# Antibody replacements against a bacterial SRPBCC protein

The target is a bacterial SRPBCC family protein, or possibly one domain of it. Its site brings together an N-terminal strand and loop, neighboring helices, a hairpin turn and the C-terminal tail.

Target sequence: MATIIRQTTIDVTPAEAWAALEDFGAVHRRLAAGFVATCTLDAPEVRAITFVNGAAARERLVGVDHDARRLAYSVIESGLGFSHHNAAAQVVEQGERTVFVWTTDLLPDDLADAVAGLMDAGLAAIKATLEHQQPAQ

Starting antibody Fv: VH: EVQLQQSGGELAKPGASVKMSCKSSGYILAHFPTHWAKQAAGAGLEWIGYIDLEEDRIAYNAAFKGKATLAADKSSSTAYMAAAALTSEDSAVYYCARQRNKALAYWGQGTTLTVSS VL: DVLMTQAPLTLPVSLGDQASISCRSSQAVTDSNGKNFLEWYLQKPGQSPALLIYKASLRNSGVPDRFSGSGSGTDFTLKISRVEAEDLGVYYCFQSYYLPQTFGGGTKLEIK

Modelled complex:
């Protein structure tokens, strides 16, 4: 049984971060540009995504709590071989700071390091997308 | 209460250096970028740069590269700007400001630098 | 560098008038998701600048609702529906999208 928790601060309001997170079909544009390459909705609650590394997944929306700014989903198809997967992303406020918290519960345990690395990359992309950092040219 | 308290006014001779401070209270310095701006007498505002301790990043306006140096000390909750090789064109009020939501939400009171002729 | 051009440079008004201040950027400061990285600051006489509007249209905490911002891309406007004496000073627009970040030249709101 593996549980992975990762978080980052984002210099936007909680409402702005939540608006991007809750738009389930727009993850590749609004939330995690540069990590998710494409997203289409196979159903209102199922998104088919490709990652920039070429991998693909289908993810099912499990729950949305607007008051808690929490979205839960599960990977239902991927190349990684999960026997169990559930994840949640939550926008919380800590003082003046907005914090994006991402939790994944998975089996088998030996996928944990690979998934943690992907979540670290995903959080970096989420921060850049929401803060709209422009590199110096 | 969020406050940025800047150091007192400076008189300097041409060619000297100066170091100004911006002491923060009511927040943790490392959690928010600190920006600096210049306003010469009778002129508008000019952005100098920022320091972001959390991201370990300093960015400068190219016009101030080599002129201004930004630093910060977490233990004293103080950001600094140093200016070198001063000329009368460096005479101005210098502001520090704290970023929030990508905007400059809080400002210090300004430090007046006068470079004698 | 992104050039920020404000108009007018000086705006004389009577108390209670509407006021409108223009800011134009030399490059778009709106991202692909429609977010505008354009801020408005007021510098009252003898004071530091203070944030009024961020993201082109969002009022900072404590800013009266007579202030409103609008625009997208390269063209932005600040409006004051009923000018009060405390609104007098110099208004600056600012883009935070590109490095270096840049201010407009300022618009002085004054009593005619």

All structures and outcomes here are computed predictions, unverified by measurement. Numbering is sequential along each chain. Binder residues are labelled heavy or light, and all others belong to the target. The baseline is the best design so far.

## Trial 1

Histidine goes in place of heavy Tyr106, which hydrogen-bonds to Glu96, and aspartate in place of light Asn33, which touches Arg29 and Arg30. Relative to the baseline, predicted binding deteriorates. No reliable pose emerges to explain why, and the starting design stays.

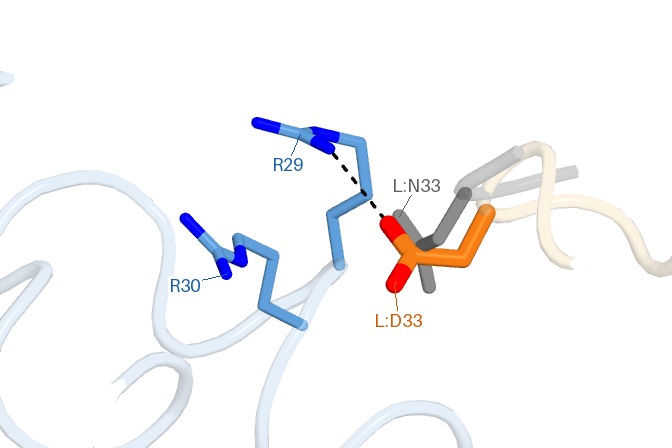
Aspartate in place of light Asn33 near Arg29 and Arg30, with the old side chain gray, the new orange and the target blue. Here and below, any dashes link polar atoms that lie close in one sampled model; the text counts only contacts that most of the models share.

## Trial 2

Leucine goes in place of light Phe37 and proline in place of light Tyr97. Both rings pack against His132, the tyrosine also against Gln134. The variant looks like a far worse binder in the model. Its pose is uncertain, but losing both rings may leave the target's tail unsupported.

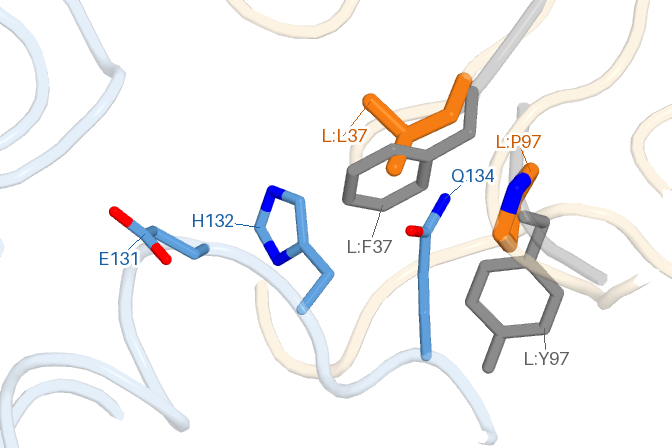
Leucine and proline in place of light Phe37 and Tyr97, near His132 and Gln134.

## Trial 3

Arginine goes in place of heavy Gln99 and serine in place of heavy Tyr106, removing side chains that hydrogen-bond to Asp11 and Glu96, respectively. Applied to the baseline, the pair strongly disfavors predicted binding. Without a dependable pose, the cause stays open.

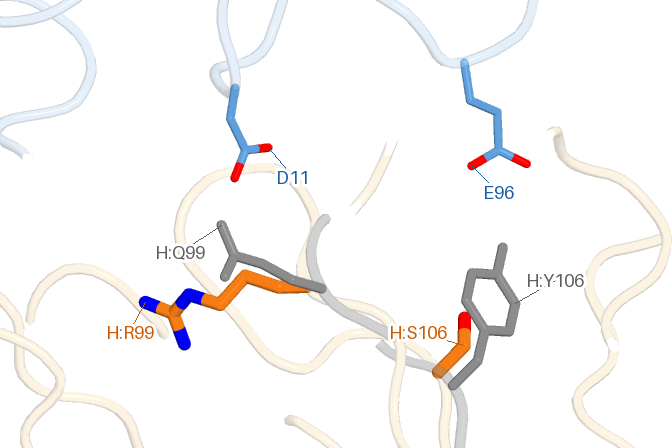
Arginine and serine in place of heavy Gln99 and Tyr106, near Asp11 and Glu96.

## Trial 4

Tyrosine goes in place of heavy Asn101, which hydrogen-bonds to Asp11 and Thr13, and phenylalanine in place of light Tyr97, which rests on His132 and Gln134. In a word, the prediction is better. Heavy Tyr101 keeps the backbone bond to Asp11 and covers Val12 and Thr13, while light Phe97 only grazes Gln134. Broader packing on the loop may explain the gain, though neither replacement is isolated. Both carry forward.

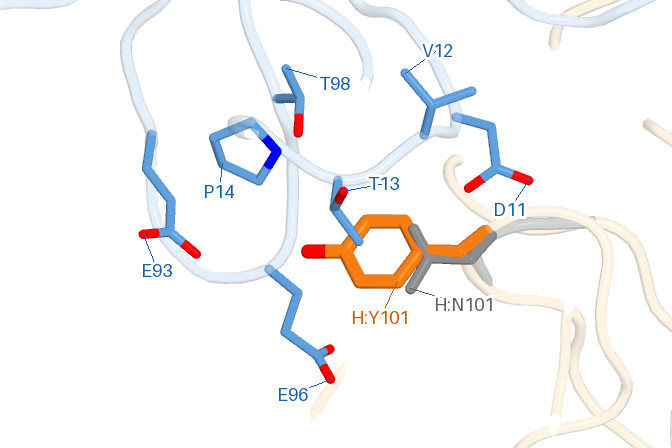
Tyrosine in place of heavy Asn101, beside Asp11, Val12, Thr13 and Pro14.

## Trial 5

Methionine goes in place of heavy Lys102, which contacts Asp11, and arginine in place of light Lys55, which salt-bridges to Glu16. Computed binding improves over the baseline. Methionine preserves the packing and backbone bond at Asp11, suggesting that charge is dispensable there. Arginine's broad, flat end adds packing to the salt bridge, which may help. Both join the baseline.

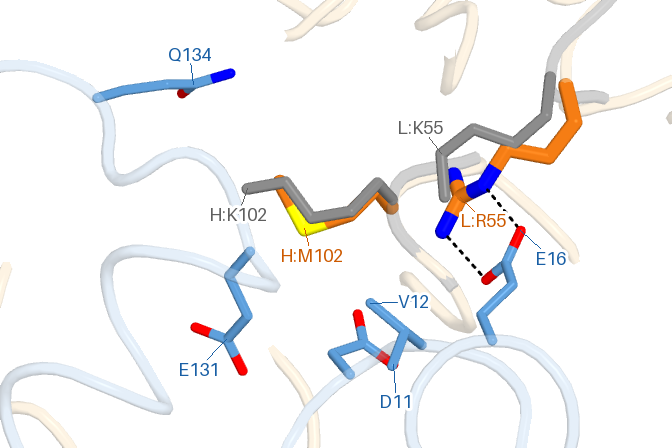
Methionine in place of heavy Lys102 and arginine in place of light Lys55, near Asp11 and Glu16.

## Trial 6

Serine goes in place of heavy Phe32, which lies against Glu96 and Arg97, and threonine in place of heavy Ile58, which has no lasting contact. The model suggests a worse binder. Neither newcomer holds the target, and heavy Arg98 loses its salt bridge to Glu96. The ring probably braces this turn.

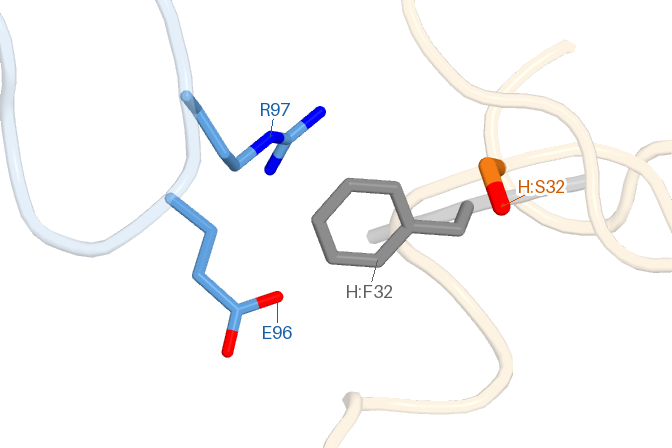
Serine in place of heavy Phe32, near Glu96 and Arg97.

## Trial 7

Asparagine goes in place of both light Asp31, now only brushing Thr129, Leu130 and His132, and light Ser96, which has no steady contact. Together they favor binding in the prediction. Light Asn31 packs on His132 and bonds to its backbone, light Asn96 skims Gln133, and light Lys35 gains a salt bridge to Glu16. An amide can donate hydrogen bonds where a carboxylate cannot, which may contribute. Both are kept.

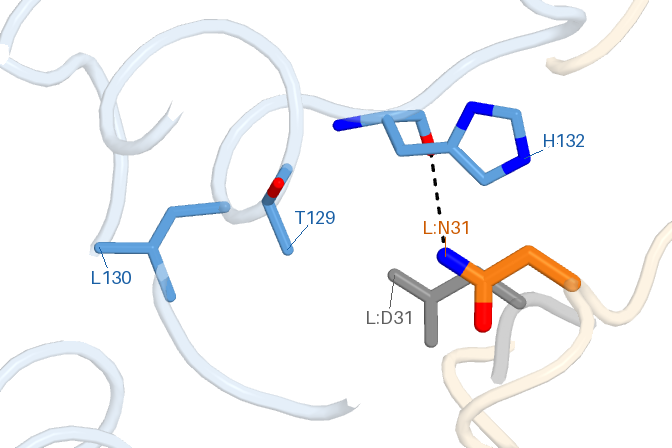
Asparagine in place of light Asp31, near Thr129, Leu130 and His132.

## Trial 8

Aspartate goes in place of heavy His31, which packs on and hydrogen-bonds to Arg97, and methionine in place of light Leu58, which makes no stable contact. The computed verdict is neutral. Aspartate salt-bridges to Arg97 and methionine reaches Glu16, but light Asn31 loses its bond to His132. Gains and losses may cancel, and the baseline stands.

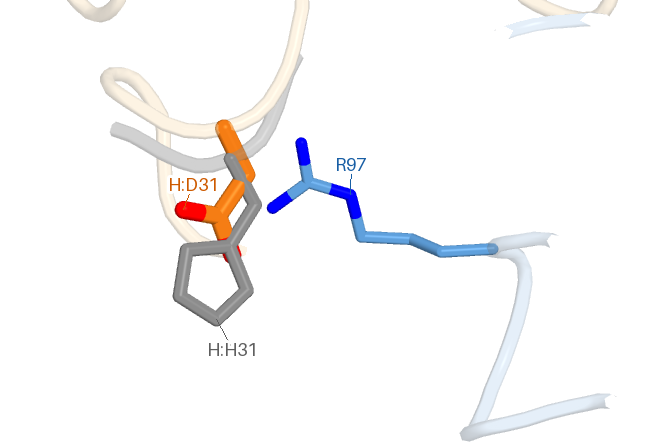
Aspartate in place of heavy His31, beside Arg97.

## Trial 9

Lysine goes in place of heavy Glu54 and glutamate in place of light Lys35. The old residues salt-bridge to Arg97 and Glu16, respectively. Predicted binding deteriorates sharply. Each new side chain faces a like charge, so repulsion is the likely cause.

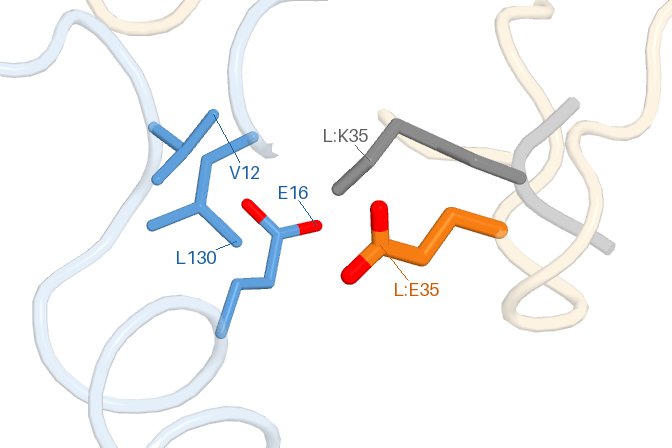
Glutamate in place of light Lys35, near Val12, Glu16 and Leu130.

## Trial 10

Lysine returns in place of light Arg55, which packs on and pairs with Glu16, and serine in place of light Asn96, which grazes Gln133. This looks like a far worse binder in the model. Lysine keeps the salt bridge without the packing, serine loses contact, and light Lys35 releases Glu16. At least one removed residue seems to support the surrounding interface.

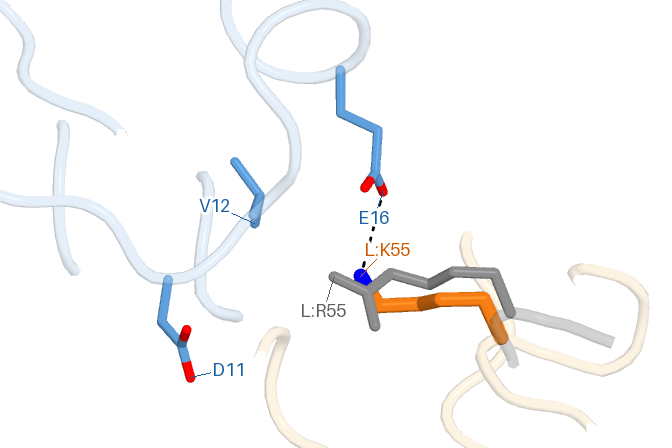
Lysine in place of light Arg55, near Asp11, Val12 and Glu16.

## Trial 11

Valine goes in place of heavy Tyr50 and methionine in place of light Leu58, neither of which steadily touches the target. The pair is predicted to be binding-neutral. Valine makes no contact, and methionine only brushes Thr13 and Glu16. Both positions seem peripheral, and the baseline is unchanged.

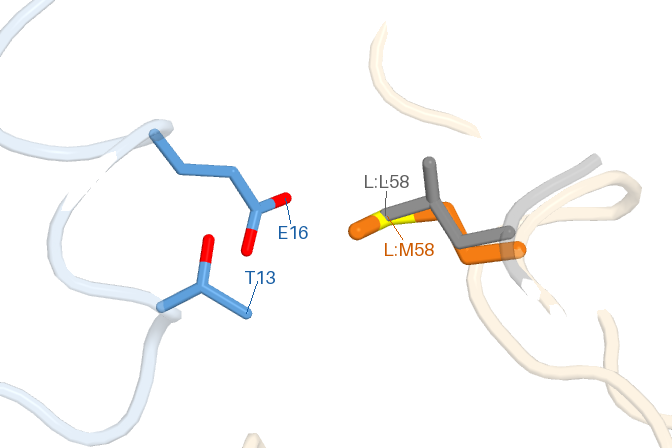
Methionine in place of light Leu58, near Thr13 and Glu16.

## Trial 12

Asparagine goes in place of heavy Tyr27, which grazes Glu96, and histidine in place of light Asn33, which hydrogen-bonds to Arg29 and packs on it and Arg30. The prediction, in short, is far worse. Histidine retains only the Arg29 packing, the new asparagine touches nothing steadily, and heavy His31 and Glu54 lose their bonds to Arg97. Both ends of the interface appear to loosen.

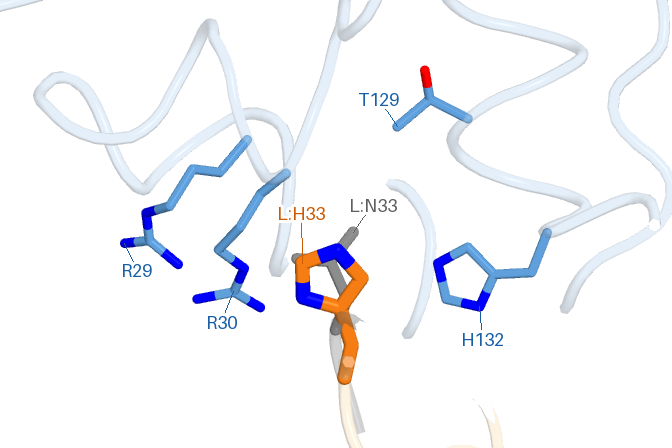
Histidine in place of light Asn33, near Arg29 and Arg30.

## Trial 13

Glycine goes in place of heavy Tyr27, at the edge of Glu96, and tyrosine in place of heavy Arg100, which packs on Glu96 and bonds to its backbone. Modelled binding falls steeply from the baseline. No trustworthy pose results, so lost support around Glu96 is only a possible explanation.

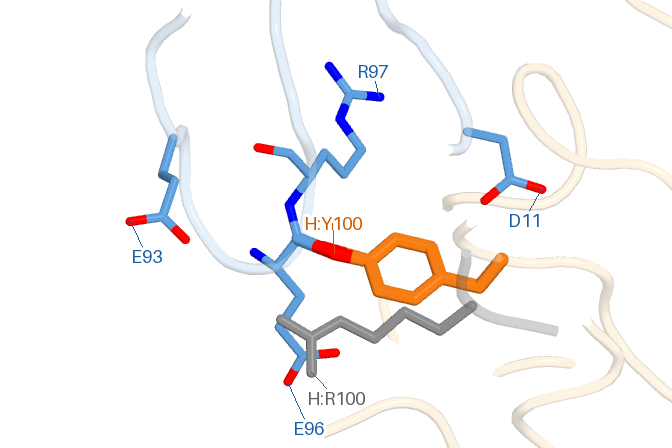
Tyrosine in place of heavy Arg100, near Glu93, Glu96 and Arg97.

## Trial 14

Tryptophan goes in place of heavy His31, a hydrogen-bond partner of Arg97, and histidine in place of light Lys35, which salt-bridges to Glu16. The variant is expected to be a worse binder. The new rings pack on those same residues without the polar bonds, suggesting that bulk is a poor substitute.

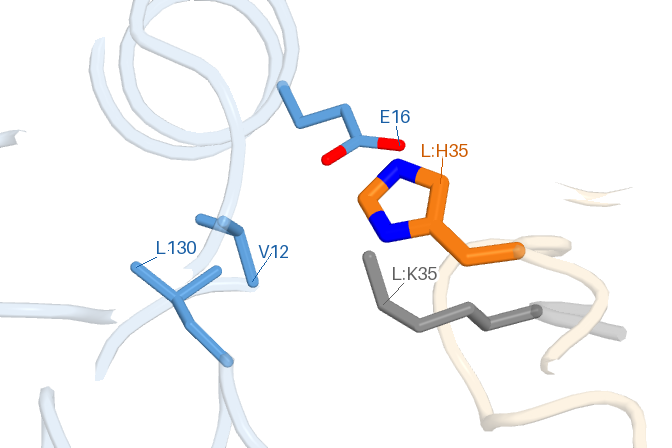
Histidine in place of light Lys35, near Val12, Glu16 and Leu130.

## Trial 15

Glutamine goes in place of heavy Glu55, in faint contact with Lys127, and serine in place of light Phe37, which packs on His132 and Gln133. These replacements disfavor computed binding. Glutamine settles against Lys127, but serine scarcely reaches His132, plausibly leaving a gap beside the tail.

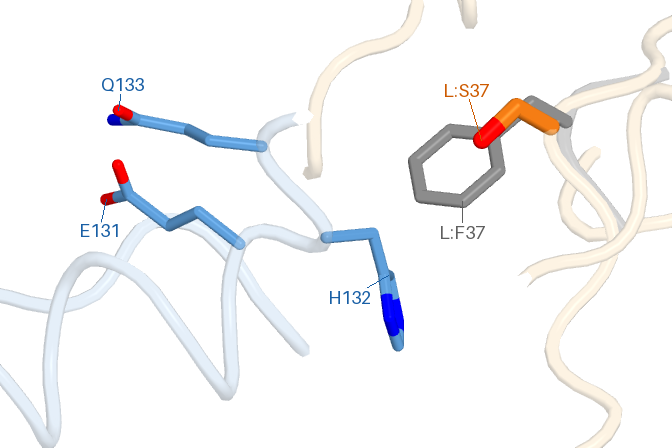
Serine in place of light Phe37, near His132 and Gln133.

## Trial 16

Leucine goes in place of light Phe37, against His132 and Gln133, and lysine in place of light framework Tyr54, against Thr13. Summed up, the prediction is far worse. Leucine holds only His132, lysine has no steady contact, and heavy Tyr106 loses its bond to Glu96. The lost aromatic surfaces may help seat the whole Fv.

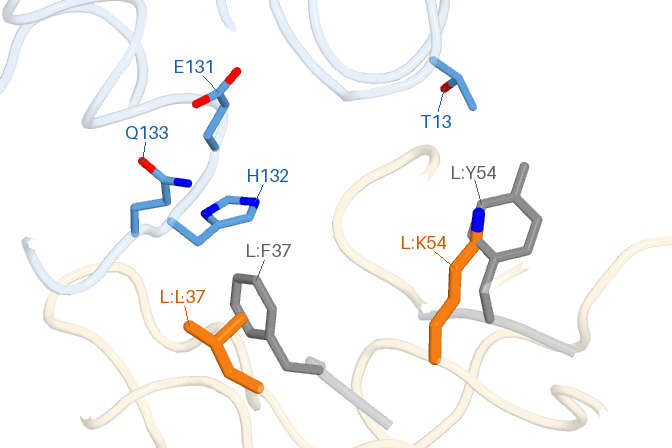
Leucine and lysine in place of light Phe37 and Tyr54, near Thr13, His132 and Gln133.

## The best design

The design from trial 7 is the best overall, with a confidently modelled interface and far better predicted binding than the start. It carries heavy Tyr101 and Met102 with light Asn31, Arg55, Asn96 and Phe97.

Final sequence: VH: EVQLQQSGGELAKPGASVKMSCKSSGYILAHFPTHWAKQAAGAGLEWIGYIDLEEDRIAYNAAFKGKATLAADKSSSTAYMAAAALTSEDSAVYYCARQRYMALAYWGQGTTLTVSS VL: DVLMTQAPLTLPVSLGDQASISCRSSQAVTNSNGKNFLEWYLQKPGQSPALLIYRASLRNSGVPDRFSGSGSGTDFTLKISRVEAEDLGVYYCFQNFYLPQTFGGGTKLEIK

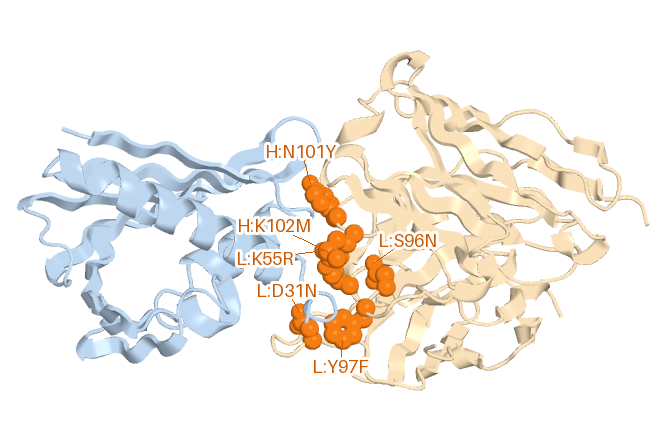
The final complex, with the target pale blue, the binder pale orange and side chains that differ from the start as orange spheres.

## What this target wants

Replacements came in pairs, so individual preferences remain inferences. Along the target's Asp11–Pro14 loop, the predictions favor a hydrogen bond from heavy Gln99, backbone bonds and packing from heavy Tyr101 and Met102, and the ring of light Tyr54. At Glu16 they favor positive charge from light Lys35 and Arg55.

At Glu96 and Arg97, they favor the complementary charges of heavy Arg98 and Glu54, packing from heavy Phe32, and hydrogen bonds from heavy Arg100, Tyr106 and His31, where aspartate also appears tolerated. Beside Arg29 they favor the small amide of light Asn33. Along the His132–Gln134 tail, they favor the aromatics light Phe37, Phe97 and Tyr98, with light Asn31 and Asn96 alongside.

The predictions argue against like charges facing Glu16 or Arg97, shrinking the contacting aromatics, and trading polar bonds for bulk.